# Editing an antibody against MraZ

How can an antibody cover a hydrophobic patch while satisfying the acidic side chains beside it? Nonpolar surfaces benefit from shedding water, but buried carboxylates need polar partners. This site on MraZ, a transcriptional regulator from the Microgenomates group, poses both problems.

Target sequence: MSKKNKIGLFLGTYYHEVAMGSRVTLPSRFKVELTQNQVVMIQADEGSILCFDAEQFVKNTQKYMQESTLESDARLFRRNVFNNAVAVDVDEAGRFVIPEAMRKSAGINTKVVLAGMGDAFELWSQERYQQVSAHKPGQL

Starting antibody Fv: VH: EVKLQESGGGLVQPGGSLKLSCATSGFSISGAMMYWVRQTPEKRLEWVAYIRLFSGGTYYPDTVKGRFTISRDNAKNTLYLQMSRLKSEDTAMYYCARSEIGVGMDYWGQGTTVTVSS VL: DIVLTQSPSSLSASLGDTITITCHASQNVNNYLSWYQQKPGNIPKLLIYKASNLHTGVPSRFSGSGSGTGFTLTISSLQPEDIATYYCQQRYYLPGTFGGGTKLEIK

Co-folded model of the target and the binder:
Amino acid sequence: MSKKNKIGLFLGTYYHEVAMGSRVTLPSRFKVELTQNQVVMIQADEGSILCFDAEQFVKNTQKYMQESTLESDARLFRRNVFNNAVAVDVDEAGRFVIPEAMRKSAGINTKVVLAGMGDAFELWSQERYQQVSAHKPGQL
Amino acid sequence: EVKLQESGGGLVQPGGSLKLSCATSGFSISGAMMYWVRQTPEKRLEWVAYIRLFSGGTYYPDTVKGRFTISRDNAKNTLYLQMSRLKSEDTAMYYCARSEIGVGMDYWGQGTTVTVSS
Amino acid sequence: DIVLTQSPSSLSASLGDTITITCHASQNVNNYLSWYQQKPGNIPKLLIYKASNLHTGVPSRFSGSGSGTGFTLTISSLQPEDIATYYCQQRYYLPGTFGGGTKLEIK
């Protein structure tokens, strides 16, 4: 079997509910793109959380992990990104927990939007997603 | 120490194009939320482009959508604003700014002036 | 888009006065409201974030309050260096929008 790196391909927009304990169920199409049932989450701005397949996150940031910590850009990237990233497990039913501080910071209450971005997906509150989507350059 | 410095402004005719640059240091631009904000001659502040960290999206108001493109070169730690089909109402001081989650635009460049006139 | 309406658009006050500037949002923006100061000839400077928190290095005579749709910036014991234009910015509906500004003159 040829070695083919699976690239997480998160497509489409899904509207889900946040259950007790800050728990969210991934769409089945997102879950099948995970390689190790683990998601790395980074708060991208005041209204959104950017989510990666954990293996894909390592590949996307490998440059900064392999450079010397004496390199200015690598050290600053590690401080600004790796310190703020949270890895969460996804159970067999496709459920994961949004860290409460991150969920509250993004304004996510009982409804969440999971928006595919290709190599990542985003979490938004439904009300904020509707506003921000009007400012995107548009899908082709 | 965080520093931002814009360049590339100037006088341009209506319909023309310019590319602004924002050289940054003291942080990794790939891990930051970045804005282009303009200040009109009437002193109004308007965001005109927004880019999130990593492969996150870019965002534009209707007034510039389709004409302006924000981008970054992570290796050069530089933010860009490509402006095309410029109009007289695009005349402004253009700032790049870093935004911190839960805080706001805590670092601004010195700005570069764009003047669109015949 | 979220419209922020600042009042007044300009004001004149004496040294030592206490003044207030208001910012009204067209929709609920929770407490995601920042205030900026721009002195003549200078770049904007962050003063207040999340409605009421002073940014590093901002004098305690500046204070902010409010949530939802109504916000206030208060400057007590006005000093000559407070001559500036003040802007509010909502950051709940991203990308954030700015108010029209309030120009403060002393005297």

Numbering is sequential along each chain, not an antibody scheme. All structures and outcomes here are computed predictions, untested by experiment.

## Heavy-chain S30R + M33K

What do two positive charges do in CDR-H1?

Result: The candidate ranks far worse than the starting design. Heavy-chain S30 originally grazes target Y64 and F77, while M33 rests against target A44 and D45. No reliable binding pose emerges after the edits, and neither can be blamed alone.

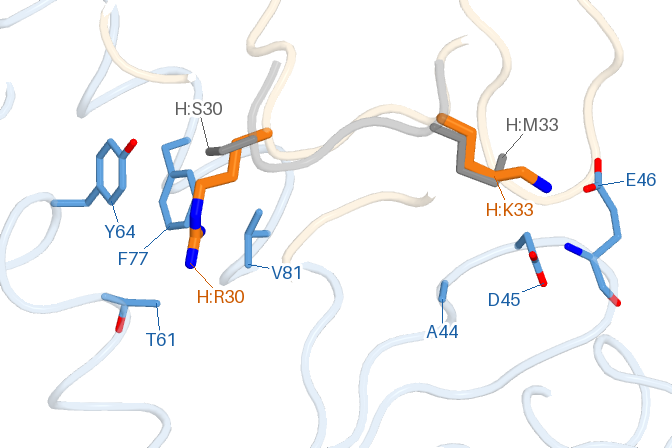
Heavy-chain S30R + M33K overlaid on the earlier pose near target A44, D45, Y64 and F77, with old side chains gray, new ones orange and target residues blue. In every panel, a dashed line is a polar contact in that particular model; only those that persist from model to model count as bonds in the text.

## Light-chain L94E

Can glutamate replace this CDR-L3 leucine?

Result: The predicted effect is strongly negative. The leucine lies against target D45 and E46. Glutamate probably repels these acids, though the candidate cannot be placed confidently.

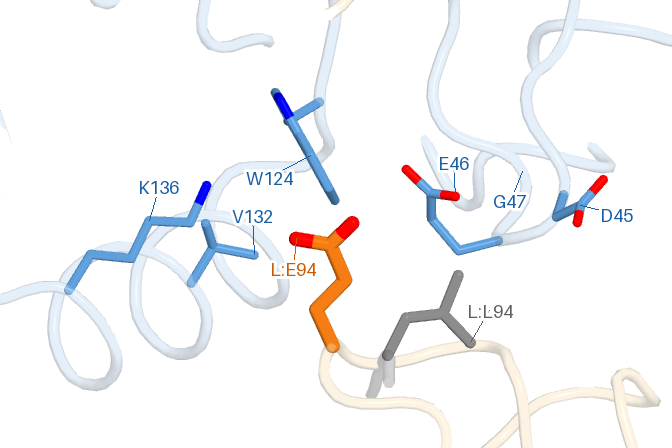
Light-chain L94E beside target D45, E46 and V132.

## Heavy-chain R52Y

How does tyrosine compare with arginine in CDR-H2?

Result: It underperforms badly in silico. Arginine forms salt bridges with target D45 and E122 and a hydrogen bond with target S48. Tyrosine yields no dependable pose, perhaps because a rigid, neutral ring suits this polar spot poorly.

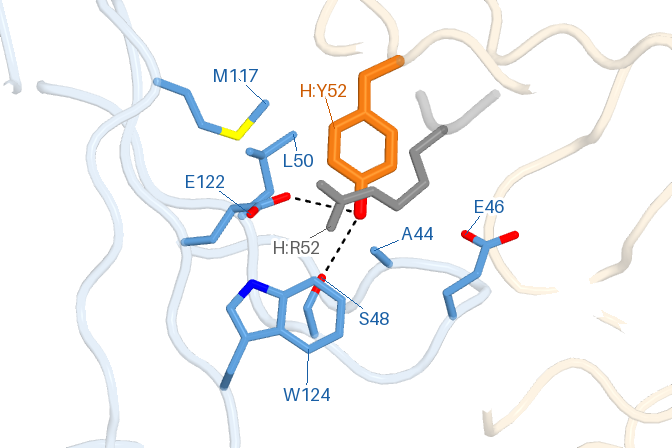
Heavy-chain R52Y among target E46, S48 and E122.

## Heavy-chain S55Y + light-chain Y93H

What if one chain gains a tyrosine and the other loses one?

Result: The pair is expected to reduce affinity sharply. Heavy-chain S55 hydrogen-bonds to target D119, and light-chain Y93 leans on target E127, R128 and Q131. Crowding at the first site or poorer packing at the second could be responsible, but the new arrangement is uncertain.

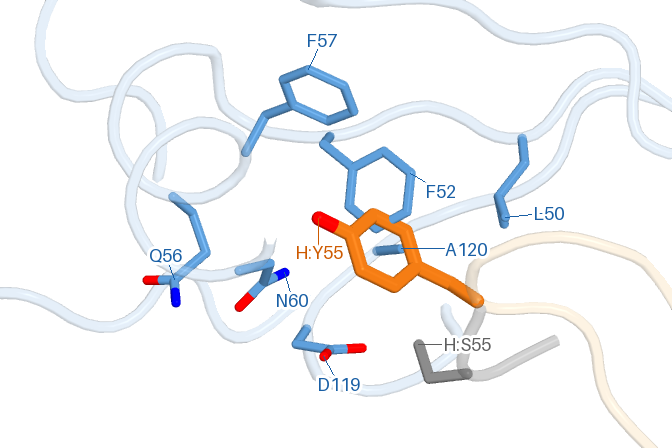
Heavy-chain S55Y overlaid on the earlier pose near target F52 and D119.

## Heavy-chain R52Q + G102N

How do two neutral amides fare?

Result: The candidate ranks about level with the starting design and is not kept. Heavy-chain Q52 trades arginine's salt bridges for contact with target L50. Heavy-chain N102 hydrogen-bonds to target N84, and the backbone bond at this position moves from target E46 to D45. Elsewhere, contacts appear at target Y64 and N80, while some at target H135 disappear. Gains may offset losses, so arginine is dispensable in this combination.

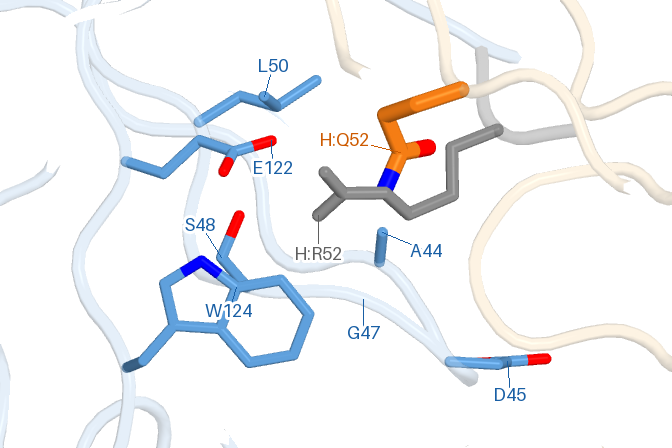
Heavy-chain R52Q with target D45, L50 and E122.

## Heavy-chain L53A

What follows from trimming this CDR-H2 leucine?

Result: The design ranks much worse. Leucine nestles against target I42 and A44, whereas alanine leaves the binding geometry unresolved. A methyl group is probably too short to cover this nonpolar surface.

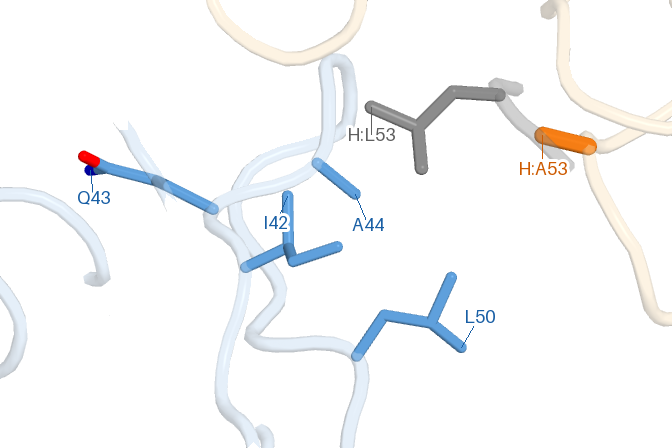
Heavy-chain L53A facing target I42 and A44.

## Heavy-chain I101K + light-chain Y92N

Do more polar side chains suit the two CDR3 loops?

Result: Together they have a large negative predicted effect. Heavy-chain I101 contacts target Q43 and D45, while light-chain Y92 hydrogen-bonds to target E127 and lies along R128. Lost packing may matter, but no trustworthy pose shows what replaces it.

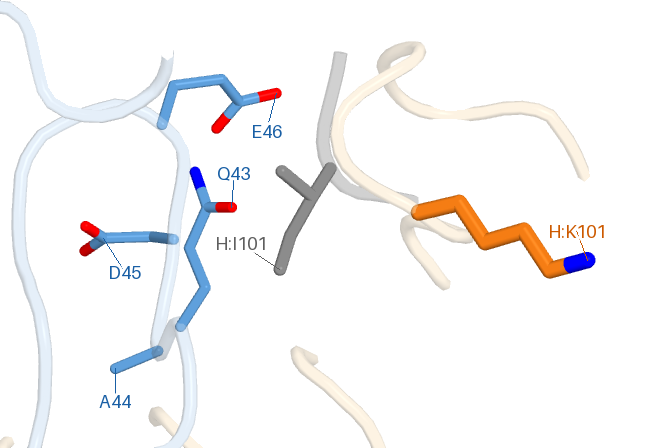
Heavy-chain I101K overlaid on the earlier pose near target Q43 and D45.

## Heavy-chain S28K

What does a longer, positive side chain do here in CDR-H1?

Result: It outperforms the starting design in silico and becomes the current lead. Serine sits against target F77, whereas lysine lightly brushes target Y64, E67, S68 and D73. Attraction to the two acids is a plausible reason. Elsewhere, heavy-chain Y35 gains a hydrogen bond to target D45, and target E46 switches its salt bridge from light-chain R91 to heavy-chain R52.

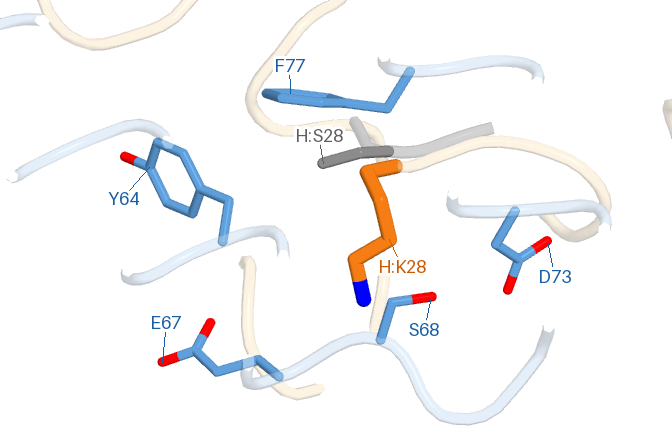
Heavy-chain S28K near target E67, D73 and F77, with the old binder overlaid on the new pose.

## Heavy-chain G26R + M33F

How does CDR-H1 respond to another charge and an aromatic ring?

Result: The pair is expected to enhance affinity and joins S28K in the current lead. Heavy-chain R26 skims target S72 and L76, much as glycine skims target D73 and L76. Heavy-chain F33 keeps methionine's contacts with target A44 and D45 and adds L50. Broader packing may help, although neither edit is tested alone.

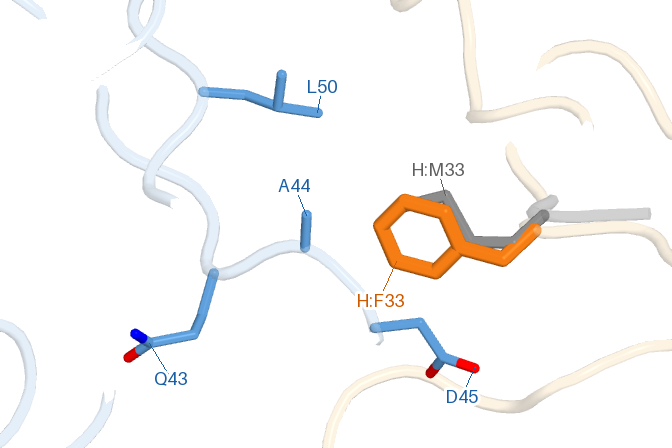
Heavy-chain M33F against target A44, D45 and L50.

## Heavy-chain R26K

Does the kind of positive side chain matter here?

Result: The predicted effect is roughly neutral, so arginine stays. Its glancing contacts with target S72 and L76 give way to a hydrogen bond from lysine's backbone to target D73. This peripheral position seems to accept either residue.

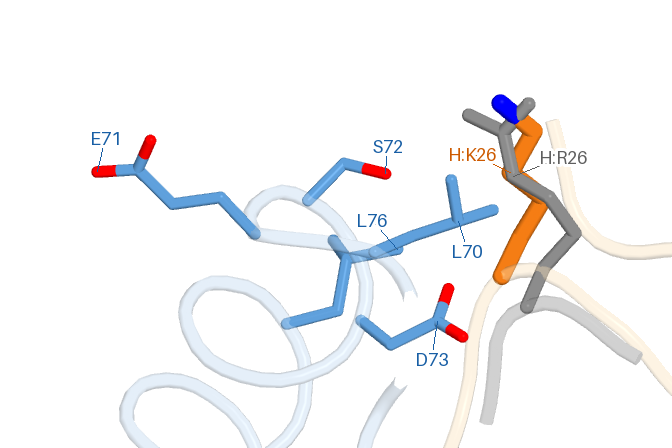
Heavy-chain R26K near target S72, D73 and L76.

## Light-chain Y92N

What does this asparagine do as a single edit?

Result: It ranks worse than the current lead and is dropped. Asparagine keeps the backbone hydrogen bond to target R128 and adds another through its side chain, but loses tyrosine's packing there. The ring appears more valuable than the extra bond, though heavy-chain contacts also rearrange.

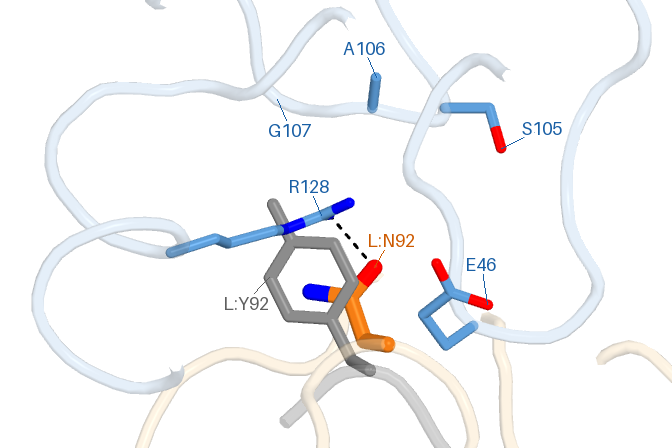
Light-chain Y92N beside target R128.

## Heavy-chain A32V

What happens when a residue with no steady target contact grows?

Result: The predicted effect is positive, and valine enters the current lead. It just reaches target N80, which heavy-chain E100 now also contacts, while heavy-chain F33 loses target L50. Valine may adjust how the loops sit, since its own faint contact explains little.

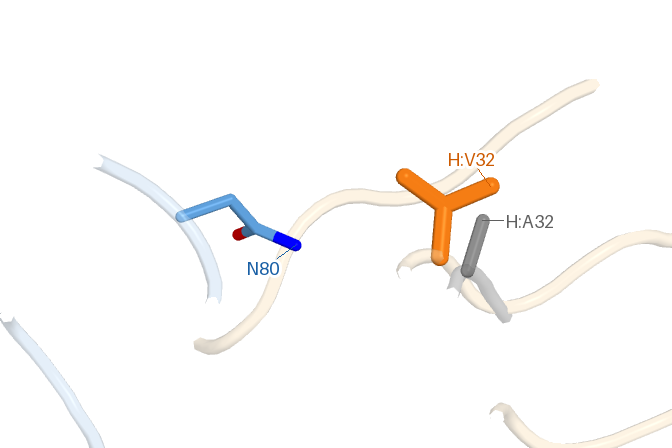
Heavy-chain A32V near target N80.

## Heavy-chain G56S

Does a small polar side chain change anything here in CDR-H2?

Result: The ranking is essentially unchanged, and glycine remains. Glycine grazes target L50 and M117, and serine only L50. The hydroxyl finds no evident partner.

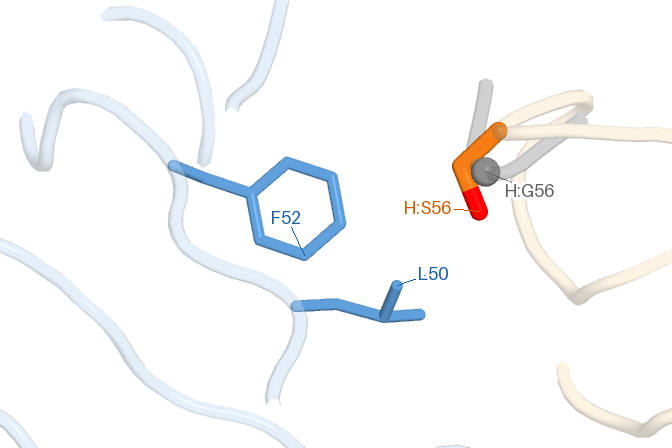
Heavy-chain G56S near target L50 and F52.

## Heavy-chain F54Y

What does adding a hydroxyl to this ring do?

Result: The candidate greatly underperforms the current lead in silico. Phenylalanine sits among target F57, T61, F77 and V81. With tyrosine the pose shifts, and the ring meets target F52, M117, D119 and A120 instead. CDR-H1 also loses contacts with target D73, F77 and N80. The largely nonpolar pocket probably cannot accommodate the hydroxyl.

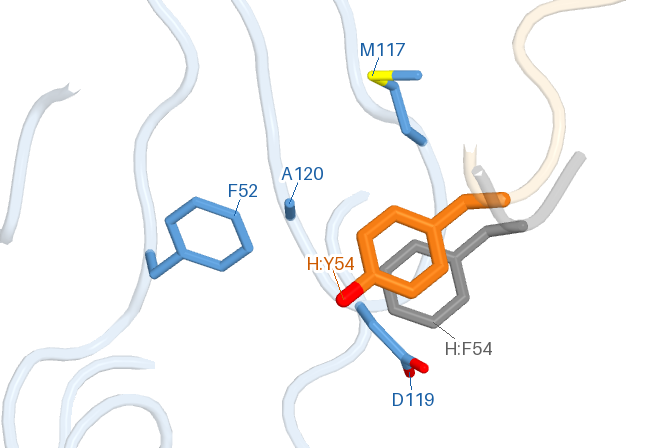
Heavy-chain F54Y near target F52, M117 and D119, with the old binder overlaid on the new pose.

## Heavy-chain I101V

Can this CDR-H3 side chain spare a carbon?

Result: The edit is expected to reduce affinity, so isoleucine stays. In the current lead it touches target I42, N80 and N84. Valine retains the N84 contact and the backbone hydrogen bond to target N80, but no longer packs against I42 or N80. Shorter reach is the likely cause.

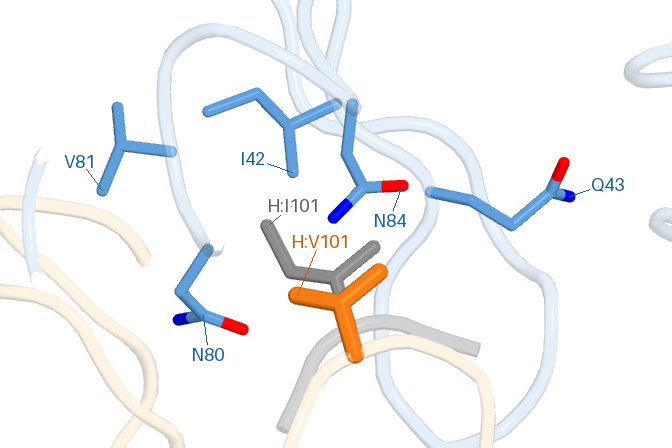
Heavy-chain I101V among target I42, N80 and N84.

## What MraZ wants from a binder

The best design carries heavy-chain G26R + S28K + A32V + M33F, all in CDR-H1. It ranks far better than the start, and its interface is predicted with confidence.

Final antibody Fv: VH: EVKLQESGGGLVQPGGSLKLSCATSRFKISGVFMYWVRQTPEKRLEWVAYIRLFSGGTYYPDTVKGRFTISRDNAKNTLYLQMSRLKSEDTAMYYCARSEIGVGMDYWGQGTTVTVSS VL: DIVLTQSPSSLSASLGDTITITCHASQNVNNYLSWYQQKPGNIPKLLIYKASNLHTGVPSRFSGSGSGTGFTLTISSLQPEDIATYYCQQRYYLPGTFGGGTKLEIK

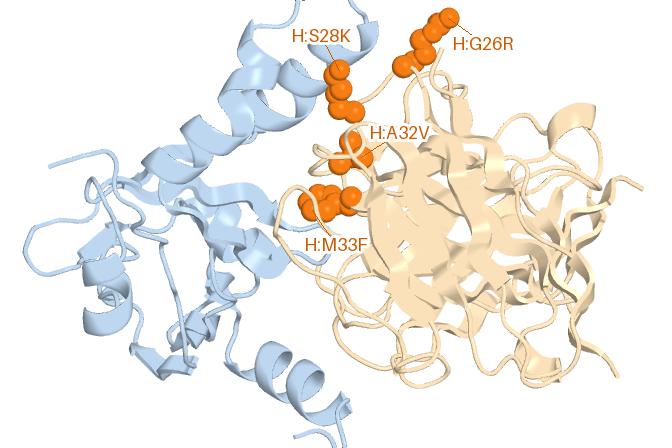
The final complex, with the target pale blue, the binder pale orange and side chains that differ from the start as orange spheres.

The predictions favor a closely fitted hydrophobic core: heavy-chain F54 in the pocket around target F57 and F77, heavy-chain L53 and I101 on target I42, and heavy-chain F33 over target A44. On the flank, they favor the rings of light-chain Y92 and Y93 along target R128.

The target's acids are best met by positive charges and hydrogen-bond donors. In the final model, heavy-chain K28 forms salt bridges with target E67 and D73, heavy-chain R52 with target E46 and E122, and light-chain R91 with target D45. Heavy-chain Y35 and S55 offer hydroxyls to target D45 and D119, respectively. Placement matters, since both paired edits that put lysine near target D45 rank far worse.

The predictions argue against an acid facing target D45 and E46, a hydroxyl in the phenylalanine pocket, shortened core side chains, and giving up the ring on target R128 for an extra hydrogen bond.